# Reshaping a minibinder for a GrpB family protein

Target, a GrpB family protein: MNIEVVPYSSDWAKQFDDLADELRSWLQSVPVVAIEHVGSTAVPGLFAKPVLDVDIIVRREDVNAAITALTAAGYAHEGDLGVTDREAFIAPDQDPVRHVYVGVENTLHVRNHLAVRNTLRQDSELRNRYAQVKRQLASDSEMEMSRYVAGKSEVLQDVLAASDLTAEEKQQIYELNNRP

Starting binder, 64 residues: MRKRLISIFESLKKKGYKFGDGKESAEELADEFLYYLYFRFDDADLMFFSYESLLEIVKHEYGF

Structure prediction before any mutation:
């Protein structure tokens, strides 16, 4: 099993800045609230797979304009894939390898991404636990992908618990994972 | 997640949906799909997926 995590690289922040500038150019006629670097590559000191995760945050009325602009730039729109208020895209190239989303401001998916990132940026103990779990799971030659994903999710539950999400938001995320 | 994917593939196969040449078990399909999900989505997204969103993603990827 090839589970690739690498040490944090400061190149990721630079790659994001360049990508964000490019995205703002394509979106210049769209009222964008923010373009956020999320996921593990957005957390200095955190081992991560070398993939940029990017949330383009808009108001609800501007989602269709953002889809149109990204499609014109060569992104393939995949729809929401069952996640309310989030649109997923396939980038037209792998330079850099990236996941791009359009999310509606102040909705659960966007708040979840930002809460996880911010908590890991601010809490070195949780950040270090997450990094060690990823490294330990990735170094196990007998590791199954399902165990790898489940092991990371355990630490991410602690990250969410420590975040500034509301109790209602935390319960909503819990229910998504645990509905019969 | 793996258990939910197995259940999804079992249900779809029972309903007559075809996956490739039809020779892979639901367990094999689920394990392959976990690799796809890991590379396609962020870790926080993986925690955010319900059974219903996983079903949508499977159907989307297989063109159903």
């Amino acid at each position: 099993m090839n589970i690739e995590v690498v040490p944090y690289s400061s190149d990721w922040a630079k790659q994001f800045d360049d990508l964000a500038d490019e995205l703002r150019s394509w979106l210049q006629s769209v009222p964008v609230v923010a373009i956020e670097h999320v996921g593990s590559t957005a957390v200095p000191g955190l081992f991560a797979k070398p993939v940029l995760d990017v949330d383009i945050i808009v108001r609800r009325e501007d989602v269709n304009a953002a889809i149109t602009a990204l499609t014109a730039a060569g992104y393939a729109h995949e729809g929401d894939l069952g996640v309310t208020d989030r649109e997923a895209f396939i980038a037209p190239d792998q330079d850099p390898v990236r996941h791009v989303y359009v999310g509606v401001e102040n909705t659960l998916h966007v708040r979840n991404h930002l809460a996880v990132r911010n908590t890991l940026r601010q809490d070195s103990e949780l950040r270090n636990r997450y990094a060690q779990v990823k490294r330990q799971l990735a170094s196990d030659s007998e590791m199954e992908m399902s165990r790898y994903v489940a092991g990371k999710s355990e630490v991410l539950q602690d990250v969410l618990a420590a975040s500034d999400l509301t109790a209602e938001e935390k319960q909503q995320i819990y229910e998504l994972n645990n509905r019969p | 997640m793996r258990k939910r994917l197995i259940s999804i593939f079992e249900s779809l196969k029972k309903k007559g949906y075809k996956f490739g040449d039809g020779k892979e078990s639901a367990e094999e399909l689920a394990d392959e799909f976990l690799y796809y999900l890991y590379f396609r989505f962020d870790d926080a997204d993986l925690m955010f997926f319900s059974y219903e969103s996983l079903l949508e993603i499977v159907k989307h990827e297989y063109g159903f």

The site combines target helices, strands and loops, mixing charged residues such as Lys49, Glu78 and Lys152 with hydrophobic ones such as Leu81 and Met145. All structures and outcomes here are computed, not measured. Each variant is built on and compared with the reference, the best design so far.

## 1. D45H

Problem: Binder Asp45, in helix 3, salt-bridges target Arg86 and hydrogen-bonds to Tyr101, His109 and His113. Would D45H help or hurt the interaction?

Solution: Neither, really, in the prediction, so the reference stays. Histidine packs against target Tyr101 and His113 and hydrogen-bonds to the latter, perhaps offsetting the lost salt bridge.

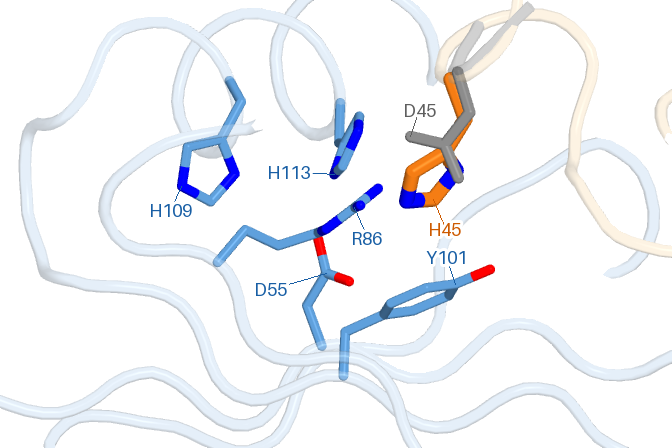
D45H, with the old side chain gray, the new one orange, and target Arg86, Tyr101, His109 and His113 blue. Throughout, dashed lines are the polar contacts of just the one model drawn; the text follows the consensus of the predictions, so the two can differ.

## 2. E56V

Problem: Binder Glu56, in helix 4, rests against target Gly82. How would E56V change engagement?

Solution: It strengthens predicted engagement and becomes the reference. Valine touches target Leu81 as well as Gly82, and probably suits this nonpolar loop surface better than a carboxylate does.

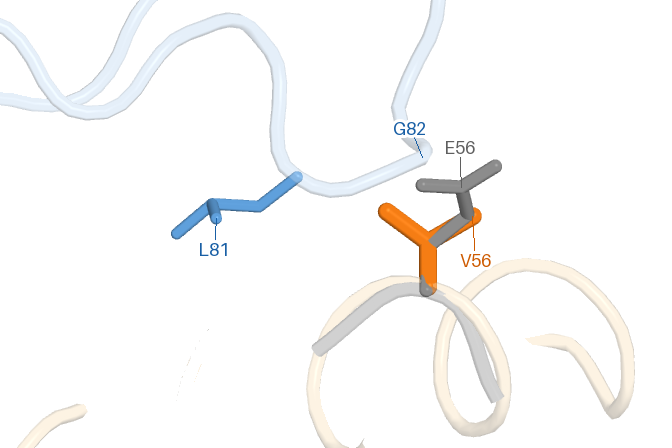
E56V beside target Leu81 and Gly82.

## 3. R2H+F48Y

Problem: Binder Arg2, in helix 1, touches target Ser146; binder Phe48, in helix 3, nestles among target Val83, Leu108, Ile173 and Leu176. Does R2H+F48Y bind more tightly or more loosely?

Solution: Neither; it is predicted to bind about as well and is set aside. Both replacements keep the same partners, suggesting that the extra hydroxyl is tolerated here.

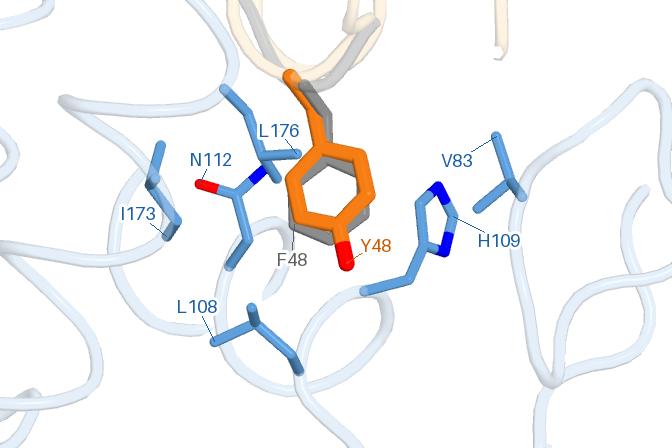
F48Y among target Val83, Leu108, Ile173 and Leu176.

## 4. F39D+M47R

Problem: Binder Phe39, in helix 2, hydrogen-bonds through its backbone to target His99; binder Met47, in helix 3, contacts target Leu156, Gln157 and Leu160. Would F39D+M47R bind any differently?

Solution: Yes, more strongly by prediction, and both swaps are kept. Asp39 retains the backbone bond, while Arg47 hydrogen-bonds to target Ser153 and Gln157 and still lies against Leu156. Arginine's long stem and polar tip plausibly suit this mixed surface, though neither swap is tested alone.

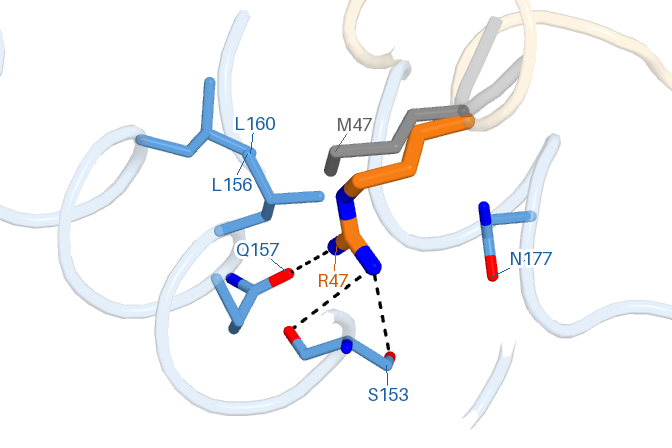
M47R near target Ser153, Leu156 and Gln157.

## 5. Y35F+F41D

Problem: Binder Tyr35, in helix 2, touches target Met1 and Met145; binder Phe41, in the following loop, contacts target Lys49, Leu81 and Tyr101. A colleague asks how Y35F+F41D compares with the reference. Your opinion?

Solution: Predicted binding is far weaker, and the variant is dropped. No reliable complex emerges. Placing a charge against target Leu81 may be costly, but the two swaps cannot be separated.

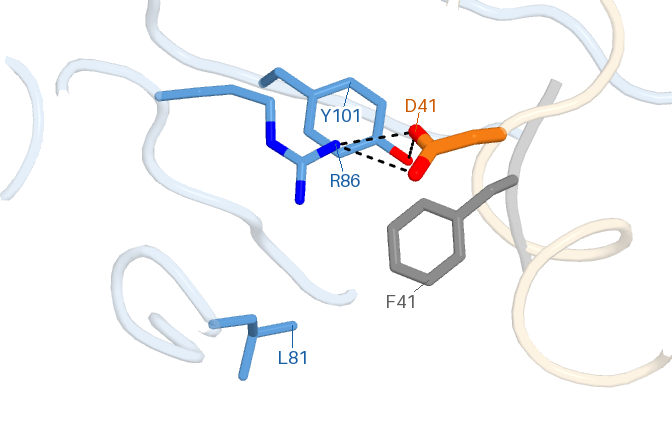
F41D with target Leu81, Arg86 and Tyr101.

## 6. L34W+D39T

Problem: In helix 2, binder Leu34 touches target Met145 and Ser146, and binder Asp39 bonds through its backbone to target His99. Report the expected outcome of L34W+D39T.

Solution: Binding is likely impaired, so the reference stands. Tryptophan also reaches target Val149, but the backbone bond at position 39 moves to target Lys49, and binder Tyr35 loses target Met145. Together the swaps may unsettle this helix's fit.

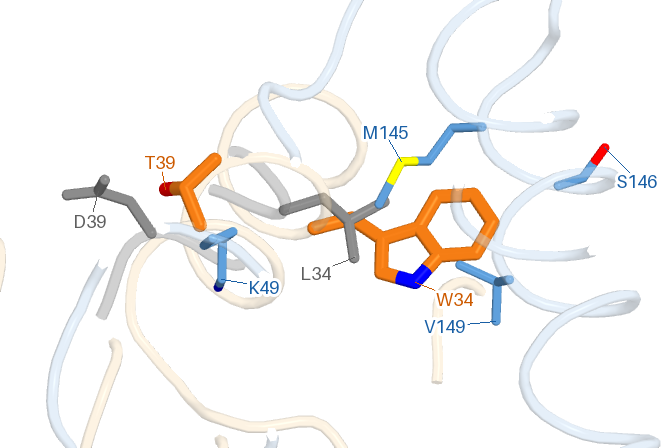
L34W+D39T with target Lys49, Met145, Ser146 and Val149.

## 7. D45L+V56H

Problem: Binder Asp45 bonds with target Arg86, His109 and His113; binder Val56 touches target Leu81 and Gly82. Would D45L+V56H help or hurt?

Solution: It is predicted to hurt greatly and is discarded. His56 keeps the same neighbors, while Leu45 merely rests against target Arg86 and Tyr101. Unlike aspartate or histidine, leucine offers no side-chain hydrogen bond, a plausible cost, although His56 may contribute.

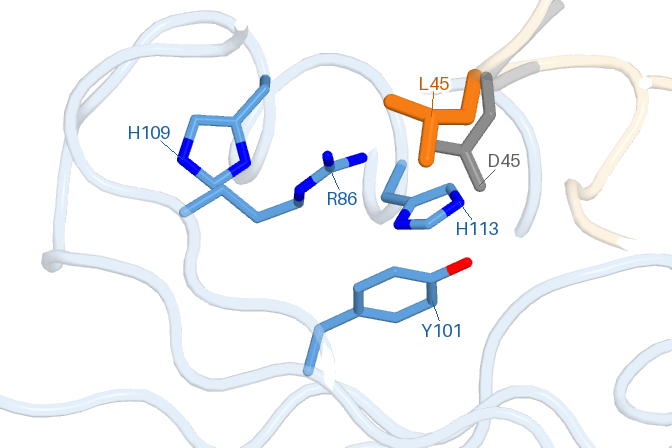
D45L among target Arg86, Tyr101, His109 and His113.

## 8. R4F+Y51Q

Problem: Binder Arg4, in helix 1, hydrogen-bonds to the target backbone at Leu176, Asn177 and Arg179; binder Tyr51, in helix 4, has no consistent partner. How would R4F+Y51Q change engagement?

Solution: It weakens modelled engagement and is not kept. Phe4 leans on target Asn177, and Gln51 only grazes target Leu176 and Pro180. Losing arginine's hydrogen bonds is a likely contributor.

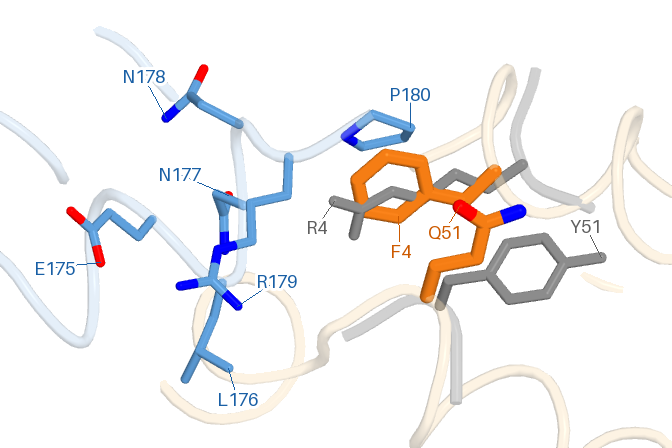
R4F+Y51Q near target Leu176, Asn177, Arg179 and Pro180.

## 9. D43F+F48Y

Problem: Binder Asp43, in helix 3, salt-bridges target Lys152 and hydrogen-bonds to Tyr130; binder Phe48 occupies the pocket around target Leu108. Does D43F+F48Y bind more tightly or more loosely?

Solution: Far more loosely, the prediction says, so the reference remains. The binder cannot be placed reliably. Since variant 3 tolerates F48Y, suspicion falls on the loss of Asp43's polar bonds.

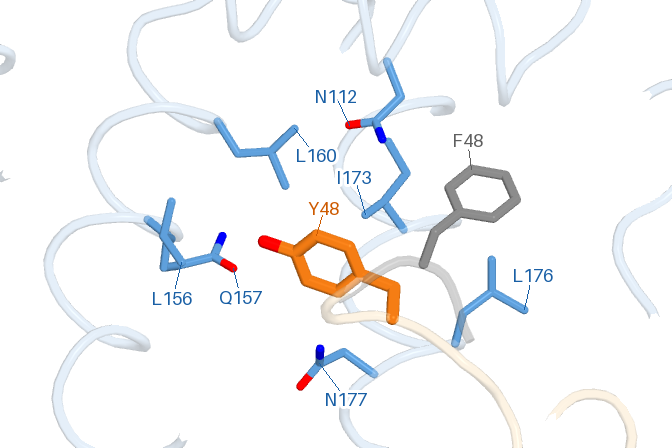
F48Y, with the variant laid onto the earlier pose, near target Asn112, Ile173 and Leu176.

## 10. R2K+Y38H

Problem: Binder Arg2 touches target Ser146; binder Tyr38, in helix 2, lies against target Lys49, Met145 and Tyr148. Would R2K+Y38H bind any differently?

Solution: Essentially no differently, as computed, and neither swap is kept. Lys2 preserves its contact. His38 trades packing against target Lys49 for a hydrogen bond to Lys152, apparently an even exchange.

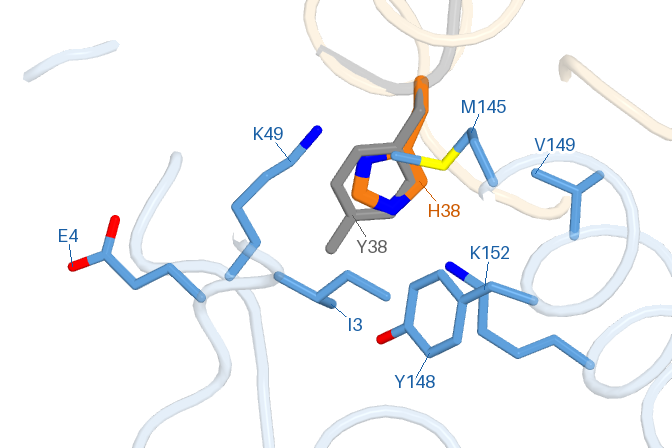
Y38H with target Lys49, Met145, Tyr148 and Lys152.

## 11. R4E+L34S

Problem: Binder Arg4 bonds to the target's C-terminal backbone; binder Leu34 covers target Met145 and Ser146. What would you tell a colleague to expect from R4E+L34S?

Solution: Much weaker predicted binding; the reference stays. Glu4 only brushes the target, while Ser34 keeps the same partners. Glutamate, like phenylalanine, cannot donate side-chain hydrogen bonds to carbonyls, which may explain the loss, though serine also offers less nonpolar surface.

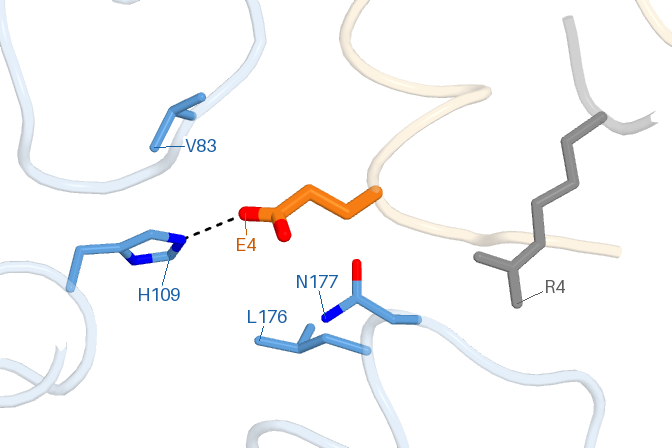
R4E, with the old binder laid onto the new pose, near target His109, Leu176 and Asn177.

## 12. R40M+E61L

Problem: Binder Arg40, in helix 2, salt-bridges target Glu78 and hydrogen-bonds to Phe89, His99 and Tyr101; binder Glu61, in helix 4, lies near that same glutamate. Report the expected outcome of R40M+E61L.

Solution: Binding is likely severely impaired, and the variant is dropped. No dependable pose results. Any relief of repulsion at position 61 is presumably outweighed by losing arginine's network.

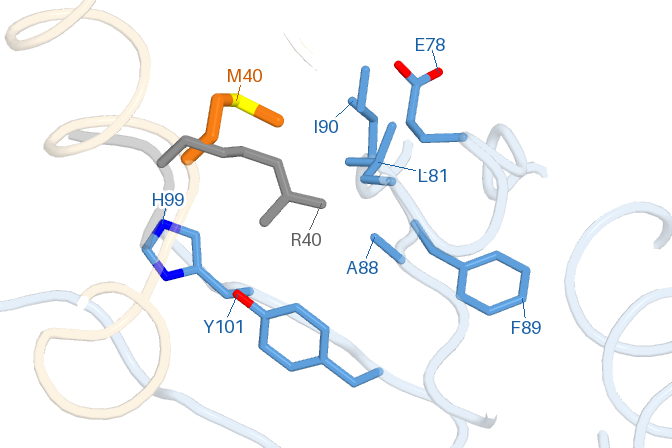
R40M with target Glu78, Phe89, His99 and Tyr101.

## 13. Y38D

Problem: Binder Tyr38 contacts target Lys49, Met145 and Tyr148. Would Y38D help or hurt?

Solution: Neither, really, as modelled, so the reference is unchanged. Aspartate salt-bridges target Lys49 and Lys152, but binder Phe41 loses its contacts with target Lys49 and Tyr101. Gains and losses may cancel.

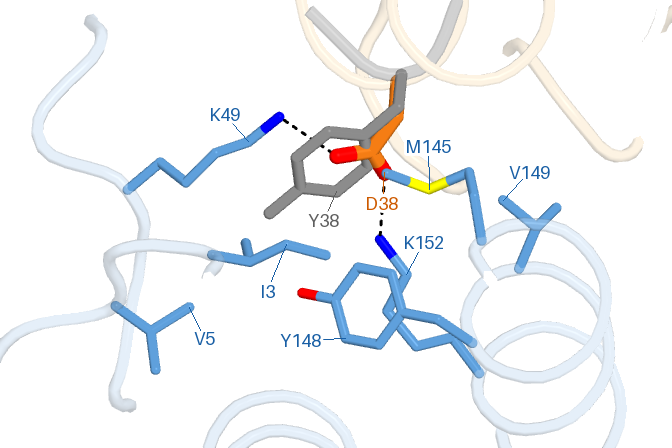
Y38D near target Lys49, Tyr148 and Lys152.

## 14. A44S

Problem: Binder Ala44, in helix 3, touches target Val116 and bonds through its backbone to Asn112. How would A44S change engagement?

Solution: It weakens predicted engagement and is set aside. Serine keeps both contacts, so they explain little. Its hydroxyl may be unwelcome beside nonpolar target Val116.

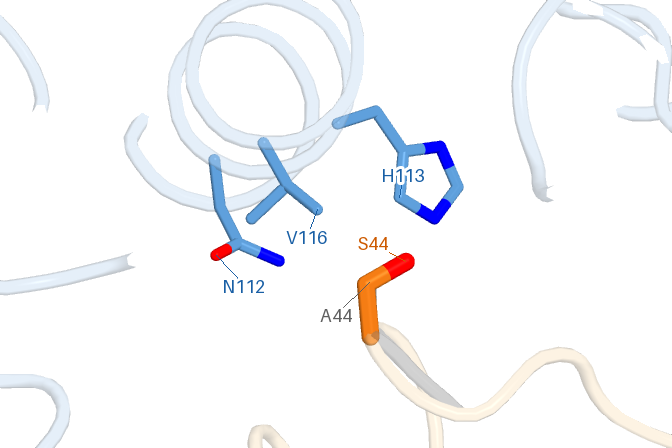
A44S beside target Asn112, His113 and Val116.

## 15. Y38D+A44V

Problem: Binder Tyr38 meets target Lys49, Met145 and Tyr148; binder Ala44 meets target Asn112 and Val116. Does Y38D+A44V bind more tightly or more loosely?

Solution: More tightly, by prediction, and it becomes the reference. Asp38 again bridges target Lys49 and Lys152, while Val44 loses the backbone bond but fits against target Asn112, His113 and Val116. Because Y38D alone changes little, valine's fuller packing probably makes the difference, possibly in concert with Asp38.

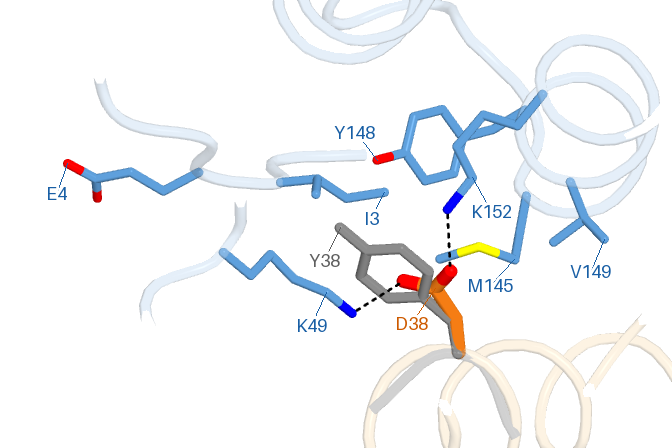
Y38D among target Lys49, Met145, Tyr148 and Lys152.

## 16. R40Y+F49W

Problem: Binder Arg40 bonds with target Glu78, Phe89, His99 and Tyr101; binder Phe49, in a loop, touches target Val83. Would R40Y+F49W bind any differently?

Solution: Yes, far more weakly in the prediction, and it is discarded. Its placement is too uncertain to read contacts. Tyrosine cannot replace arginine's salt bridge, a likely cost, and tryptophan's bulk might add another.

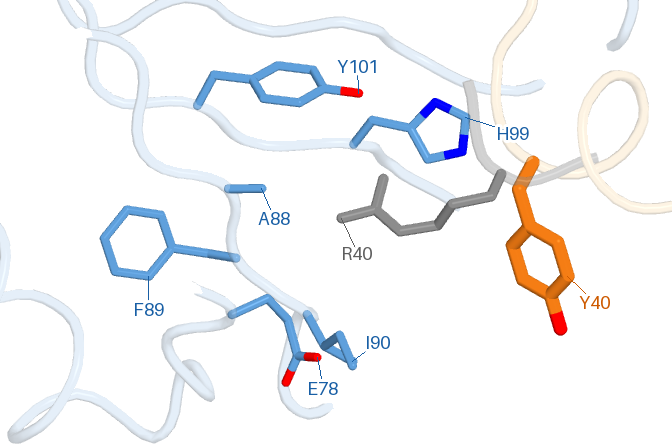
R40Y near target Glu78, Phe89, His99 and Tyr101.

## 17. R40L+R47I

Problem: Binder Arg40 pairs with target Glu78; binder Arg47 hydrogen-bonds to target Ser153 and Gln157. A colleague would value your opinion: how does R40L+R47I compare?

Solution: It is expected to bind far more poorly, so the reference holds. The binder shifts, and both positions lose their side-chain polar bonds, with Ile47 still against target Leu156. Either loss could be responsible.

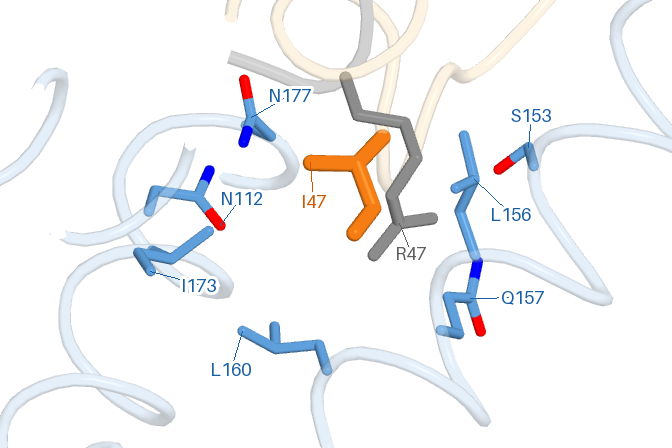
R47I with target Ser153, Leu156, Gln157 and Asn177.

## What the predictions favor

The best design carries Y38D+F39D+A44V+M47R+E56V and is predicted to bind far better than the start, with a confidently modelled interface.

Final binder: MRKRLISIFESLKKKGYKFGDGKESAEELADEFLYYLDDRFDDVDLRFFSYESLLVIVKHEYGF

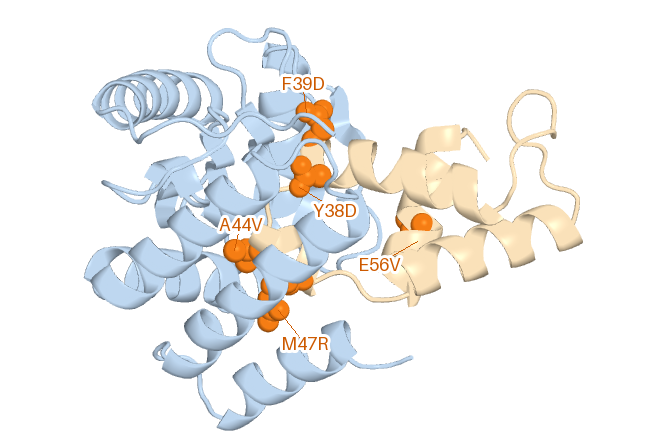
The final complex, with the target pale blue, the binder pale orange and the changed side chains as orange spheres.

The predictions favor a charged central segment on the binder: Arg40 facing target Glu78, Asp43 facing target Lys152, a hydrogen-bonding side chain at 45, and Arg47 reaching target Ser153 and Gln157, introduced together with Asp39. They also favor compact hydrophobic side chains, with valine at 44 against target Val116 and at 56 against target Leu81. Binder Arg4 holds the target's C-terminal backbone, while binder Leu34, Phe41 and Phe48 supply nonpolar packing. Position 38 accepts tyrosine, histidine or aspartate.

The predictions disfavor serine at 44. With less certainty, because the evidence comes from paired swaps, they also argue against replacing Arg4 or Arg40, placing a negative charge at 41, and putting hydrophobic side chains at 43 or 45.